# Shaping a minibinder against an ABM domain-containing protein

A phenylalanine sits on a helix of the target, an ABM domain-containing protein, with several glycines nearby and a strand along one side of the site. The binder is an 86-residue minibinder that meets this surface with its second and third helices.

Target: MIGVVATLKVQPAKAAEFEKVFLDLAAKVKANEPGCLVYQLTRSKTEEGVYKVLELYASMDALKHHGGTDYFKAAGAAMGPTMAGAPVIEYLDAVE

Starting binder: MDVEELKKVFVKKEGGDDPFFRGHARSKFDFFVEAVEEKDAKKAREALSEMKEFFGGDFIDLVPLDEDGTAEEHWEAFVKKVEENQ

The two are predicted to dock like this:
């Protein structure tokens, strides 16, 4: 299994817009991607406008599929104007 | 080009002016470079394959993906395409 932690820095004034776009994306991921086991938006408790997306994929192929979907790319384009900085993406191996 | 110049070209090409896609481009470039430095052929191939699926298009899709390639061969193929598309 492949873990991903995405750190997203969002303009605080646009947080509601960002969350709406992201939650729509998450619904599509859950409906269409059985290889995506966890897809959870979380807010930082200490840093305003900072979110962590907690992700778990059954395989590298499942991760590759996720990034290639048209709805992921559309969501990425829609979230761009809400960002306060570039995302940082961390790739992790599951400990089994 | 050195690795930092290649990174700037790749990130601008695949990420354009969009912070979301630029962040993804930087992280994926770094993951690929790590695999190459470790001389891990499988990890390098997987990193390159993931970039092709994520970004798609005329540039990254033209980078050849050899199942039997070494990490260094994957790197050289990538570098060639970055240099051809600047």
């Amino acid at each position: 299994m492949i873990g991903v932690v995405a750190t997203l820095k969002v303009q605080p004034a646009k947080a509601a817009e960002f969350e709406k776009v992201f939650l729509d994306l998450a619904a599509k991921v859950k409906a269409n991607e059985p290889g995506c086991l966890v897809y959870q938006l979380t807010r930082s408790k200490t840093e305003e406008g900072v979110y962590k997306v907690l992700e778990l994929y059954a395989s590298m192929d499942a991760l590759k599929h996720h990034g290639g979907t048209d709805y992921f790319k559309a969501a990425g384009a829609a979230m761009g104007p809400t960002m306060a900085g570039a995302p940082v993406i961390e790739y992790l191996d599951a400990v089994e | 080009m050195d690795v930092e110049e290649l990174k700037k070209v790749f990130v601008k090409k695949e990420g354009g002016d969009d912070p979301f896609f630029r962040g993804h481009a930087r992280s994926k470039f770094d993951f690929f470079v790590e695999a190459v430095e470790e001389k891990d052929a499988k990890k390098a191939r997987e990193a390159l394959s993931e970039m092709k699926e994520f970004f798609g298009g005329d540039f990254i899709d033209l980078v050849p993906l050899d199942e039997d390639g070494t990490a260094e061969e994957h790197w050289e193929a990538f570098v060639k395409k970055v240099e051809e598309n600047q």

Every structure and binding effect here is predicted by computation rather than measured. Each round mutates the parent sequence, the best binder so far, and a variant replaces it only where stated.

## Round 1

Binder Phe54, on helix 3, rests against target Gly67 and Phe72. What is the predicted consequence of methionine in place of Phe54?

Result: Greatly reduced binding. The variant cannot be placed reliably on the target, suggesting that this parent depends on the ring's packing.

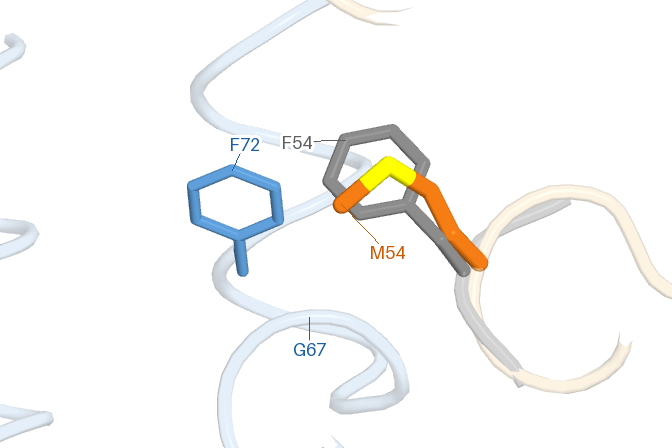
Methionine (orange) in place of Phe54 (gray), overlaid on the parent's pose, with target Gly67 and Phe72 (blue). In every panel, a dashed line is a polar contact in that particular model; the text goes by what most predictions agree on, which may be fewer bonds.

## Round 2

Binder Glu50, on helix 3, touches target Lys64. Might leucine in place of Glu50 be expected to bind more poorly?

Result: No; it should bind far better. Leucine contacts target Leu63, Lys64 and Tyr91, and binder Lys28 gains packing against Tyr91. Despite the lysine, this patch apparently prefers a hydrophobic partner. Leu50 joins the parent sequence.

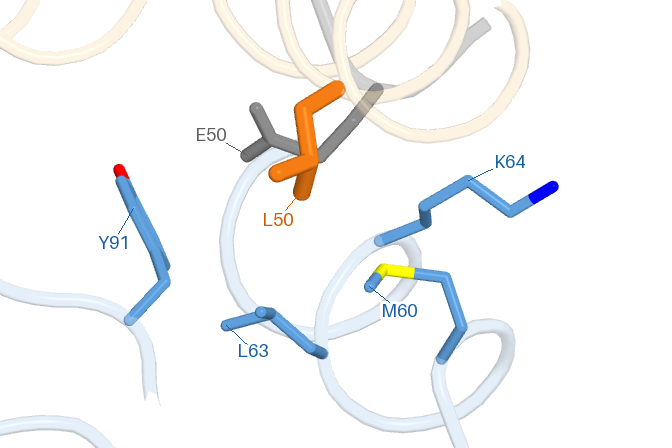
Leucine in place of Glu50, with target Met60, Leu63, Lys64 and Tyr91.

## Round 3

Binder Phe21, on helix 2, covers target Lys73, Gly76 and Ala77. Can tyrosine in place of Phe21 out-bind the parent sequence?

Result: No, it is predicted to fall short. Tyrosine hydrogen-bonds to the Lys73 backbone, which probably does not repay the lost packing.

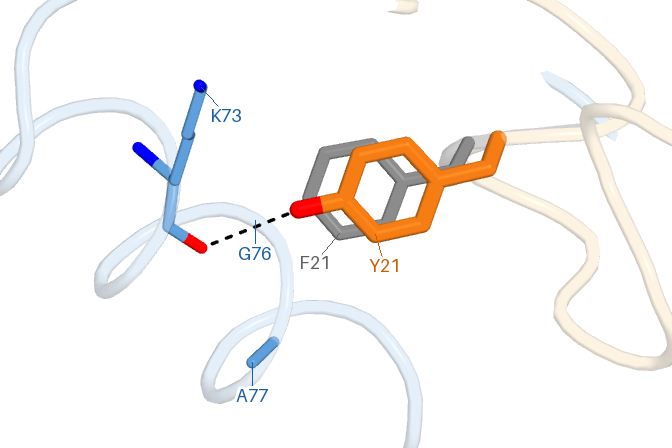
Tyrosine in place of Phe21, with target Lys73, Gly76 and Ala77.

## Round 4

Binder Gly23, on helix 2, grazes target loop residues Ala86 and Pro87. True or false: phenylalanine in place of Gly23 loosens predicted binding?

Result: True, by a wide margin. No dependable binding arrangement emerges, perhaps because the loop leaves no room for a ring.

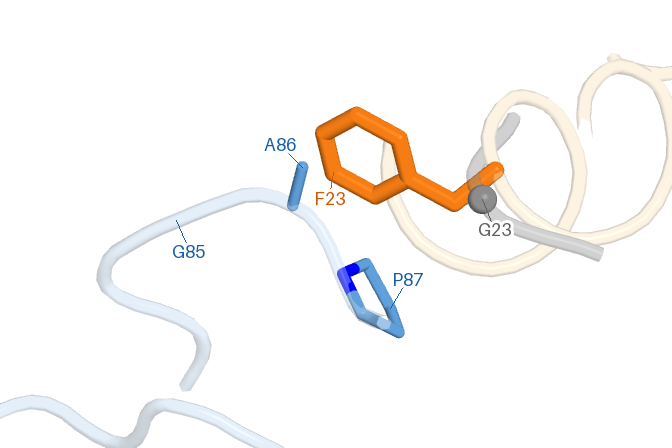
Phenylalanine in place of Gly23, with target Gly85, Ala86 and Pro87.

## Round 5

Would alanine in place of Gly23, beside the same target loop, hurt binding?

Result: Yes, it is predicted to hurt. Alanine meets target Pro87, whose backbone gains a hydrogen bond from binder Arg26. However, binder Ser27 loses its bond to target Ile89, and binder Phe31 moves from target Tyr91 to Met60. Even a methyl group seems to displace the helix.

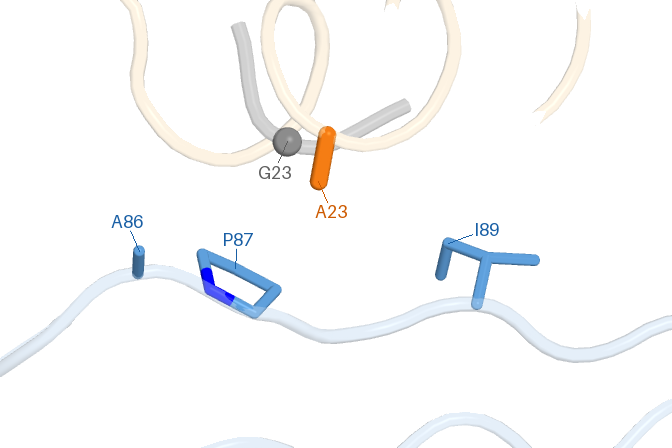
Alanine in place of Gly23, with target Ala86, Pro87 and Ile89.

## Round 6

Binder Phe21 lies across target Lys73, Gly76 and Ala77. What does glycine in place of Phe21 mean for predicted binding?

Result: A large reduction. Glycine makes no lasting target contact, and its flexibility may also destabilize the helix.

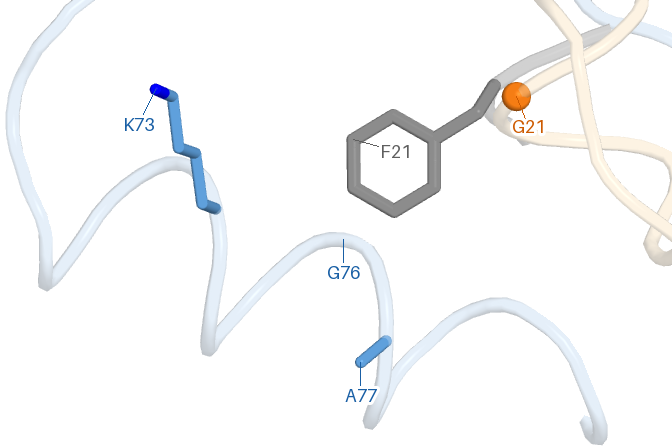
Glycine in place of Phe21, with target Lys73, Gly76 and Ala77.

## Round 7

Binder Ser27, on helix 2, hydrogen-bonds to the backbone of target Ile89, while binder Leu50 contacts target Leu63, Lys64 and Tyr91. Might valine in place of Ser27, with tryptophan in place of Leu50, weaken binding?

Result: Yes, much poorer binding is expected. Valine touches Tyr91 but cannot make serine's bond, and binder Lys28 and Phe31 lose their Tyr91 packing. Tryptophan's added contact with target Met60 and a salt bridge from binder Glu46 to Lys64 apparently cannot compensate. Neither mutation can be blamed alone.

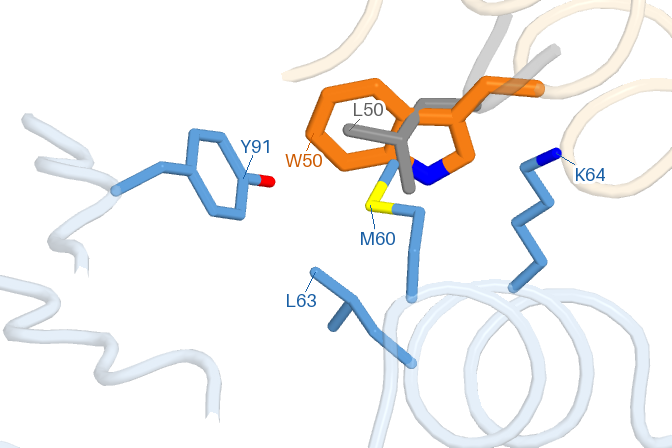
Tryptophan in place of Leu50, with target Met60, Leu63, Lys64 and Tyr91.

## Round 8

Binder Phe21 supplies a ring to target Lys73, Gly76 and Ala77. Can asparagine in place of Phe21 beat the parent sequence?

Result: No, predicted binding falls short. Binder Phe20 gains contact with target Pro87, but asparagine finds no stable partner, probably being too small and polar for this patch.

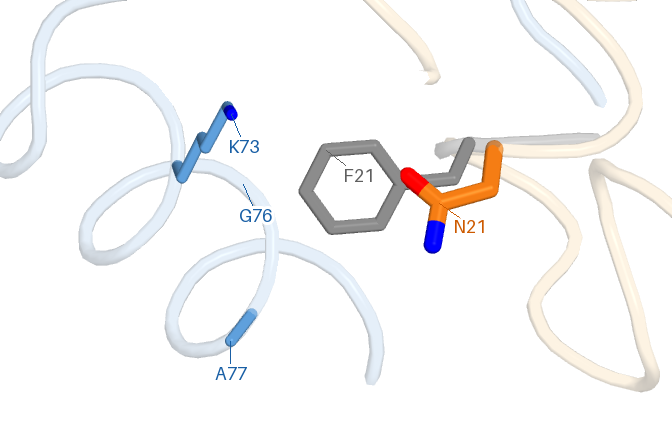
Asparagine in place of Phe21, with target Lys73, Gly76 and Ala77.

## Round 9

Binder Glu53, on helix 3, leans on target Lys64 and Gly68. True or false: lysine in place of Glu53 makes binding less tight?

Result: False; predicted binding is roughly equal. Both contacts survive the reversal, so charge seems to matter little here.

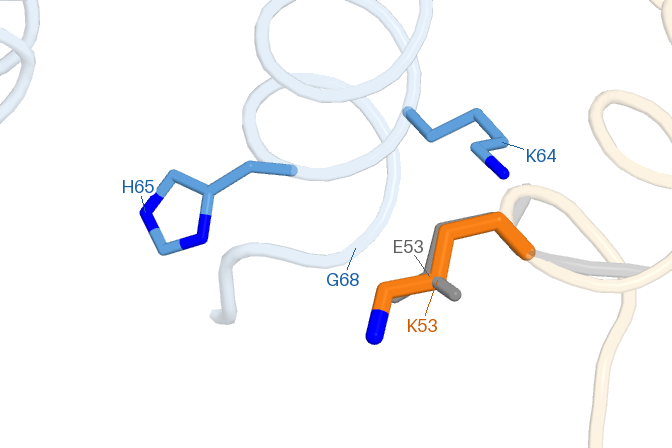
Lysine in place of Glu53, with target Lys64, His65 and Gly68.

## Round 10

Binder Ser27 touches target Ile89 and bonds to its backbone. Would histidine in place of Ser27 hurt binding?

Result: Yes, it is predicted to hurt badly. Histidine contacts target Val88 and Ile89 but bonds to the Pro87 backbone instead, and binder Lys28 loses its packing against target Tyr91. The larger side chain may push the helix off the strand.

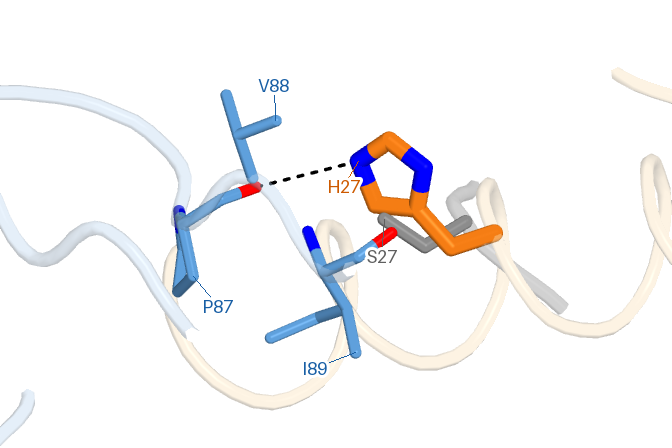
Histidine in place of Ser27, with target Pro87, Val88 and Ile89.

## Round 11

Binder Phe20, on helix 2, nestles among target Phe72, Gly76 and Met79. What is the predicted effect of serine in place of Phe20?

Result: Sharply reduced binding. Serine only brushes target Pro87, and neighbouring binder Phe21 loses its packing too. Phe20 likely anchors this end of the helix.

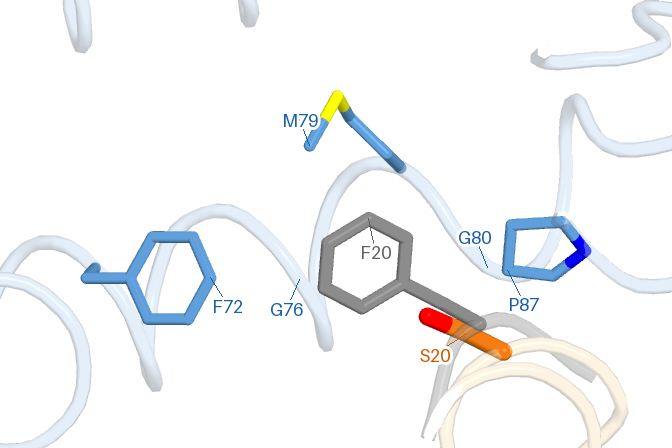
Serine in place of Phe20, with target Phe72, Gly76, Met79, Gly80 and Pro87.

## Round 12

Binder Glu53 touches target Lys64 and Gly68. Might aspartate in place of Glu53 bind more poorly?

Result: No; similar binding is expected. The shorter side chain keeps only Lys64, so the Gly68 contact appears dispensable.

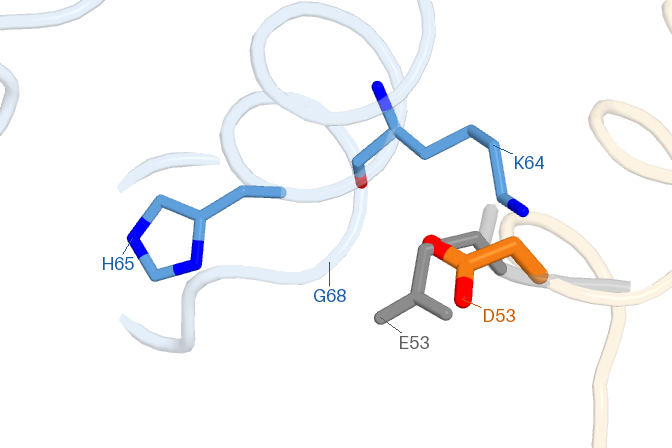
Aspartate in place of Glu53, with target Lys64, His65 and Gly68.

## Round 13

Binder Asp18, in a loop, skims target Gly76, Ala77 and Gly80. Can asparagine in place of Asp18 out-bind the parent sequence?

Result: Yes, it is predicted to. Asparagine hydrogen-bonds to the Gly76 backbone, and binder Pro19 settles against Gly80. The likely reason is that an amide can donate a hydrogen bond, which charged aspartate cannot. Asn18 joins the parent sequence.

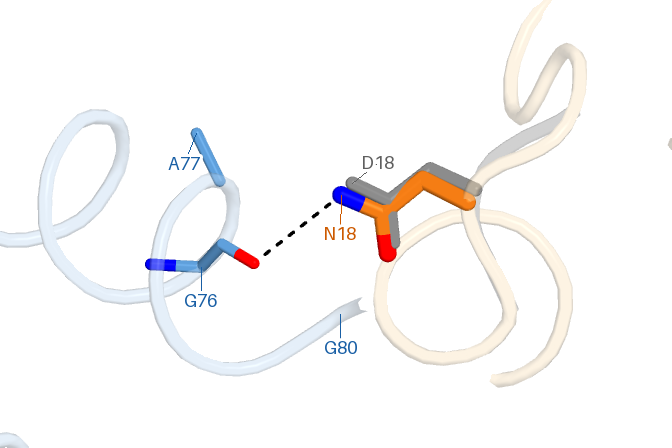
Asparagine in place of Asp18, with target Gly76, Ala77 and Gly80.

## Round 14

Binder Phe20 contacts target Phe72, Gly76 and Met79, and binder Lys28, also on helix 2, hydrogen-bonds to target Tyr91. True or false: tyrosine in place of Phe20, with glutamate in place of Lys28, loosens binding?

Result: True, modelled binding is less tight. Tyrosine additionally reaches target Leu8 and Met83, but glutamate touches Tyr91 without bonding, and binder Leu50 loses a contact with target Met60. Burying a hydroxyl or losing the bond could each be responsible.

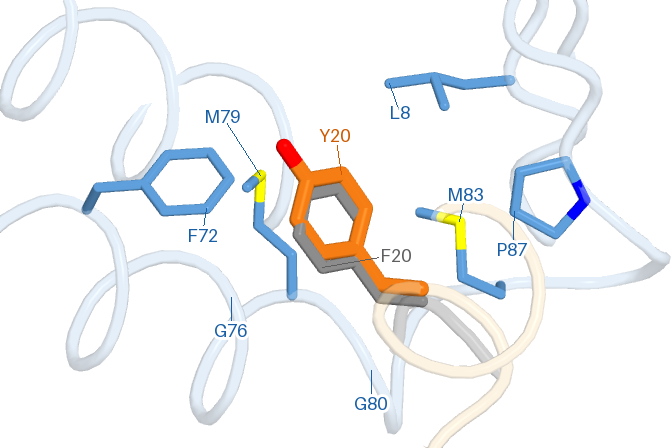
Tyrosine in place of Phe20, with target residues including Leu8, Phe72, Met79 and Met83.

## Round 15

Would tryptophan in place of Phe20, against target Phe72, Gly76 and Met79, hurt binding?

Result: Yes, it is predicted to hurt. Tryptophan keeps those partners and adds target Leu8, Met83 and Pro87, so the contacts do not explain the decline.

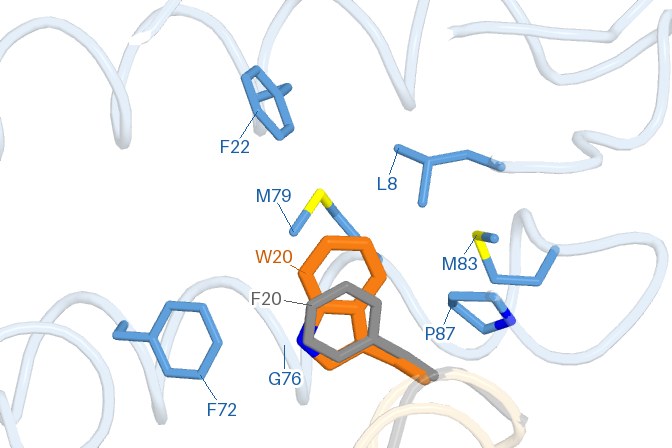
Tryptophan in place of Phe20, with target residues including Leu8, Phe72, Met79, Met83 and Pro87.

## Round 16

On helix 3, binder Glu46 touches target Met60, and binder Phe54 touches target Gly67 and Phe72. What follows from aspartate in place of Glu46, with methionine in place of Phe54?

Result: Enhanced predicted binding. Both keep their partners, and aspartate adds a salt bridge to target Lys64. Binder Ser49 gains packing against Lys64, and binder Glu53 a backbone hydrogen bond with target Lys73. Methionine fared very poorly in round 1, so its effect seems to depend on context, whether Asp46 or the mutations kept earlier. Both mutations are carried forward.

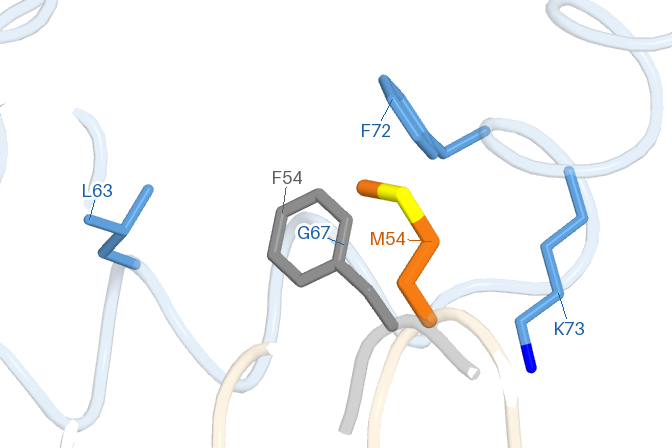
Methionine in place of Phe54, with target Leu63, Gly67, Phe72 and Lys73.

## What the predictions favor

The best design, from round 16, carries Asn18, Asp46, Leu50 and Met54. Its interface is modelled confidently, and it is predicted to bind far better than the start.

Final binder: MDVEELKKVFVKKEGGDNPFFRGHARSKFDFFVEAVEEKDAKKARDALSLMKEMFGGDFIDLVPLDEDGTAEEHWEAFVKKVEENQ

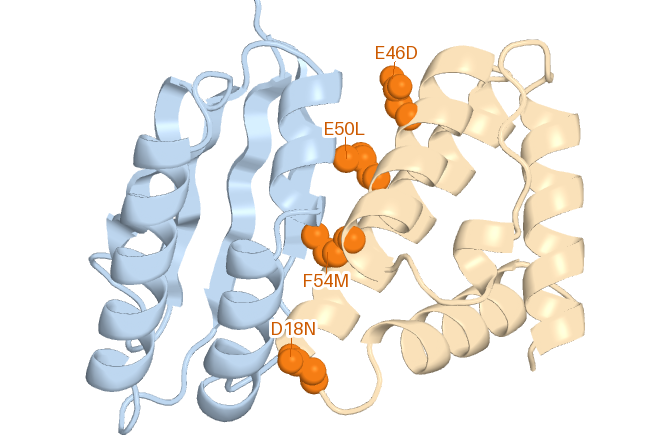
The final complex, with the target pale blue, the binder pale orange and side chains that differ from the start as orange spheres.

On binder helix 2, the predictions favor phenylalanines at 20 and 21 against the target helix around Gly76, glycine at 23 beside the target loop, and serine at 27 bonding to the target strand. Just before that helix, they favor a hydrogen-bond donor, asparagine, at 18.

On helix 3, they favor hydrophobic leucine at 50 and, in that setting, aspartate at 46 near target Lys64 together with methionine at 54. Position 53 tolerates either charge.

They disfavor added bulk at 23 or 27, and smaller, more polar or larger replacements at 20 and 21. A close fit appears to matter more than extra contacts.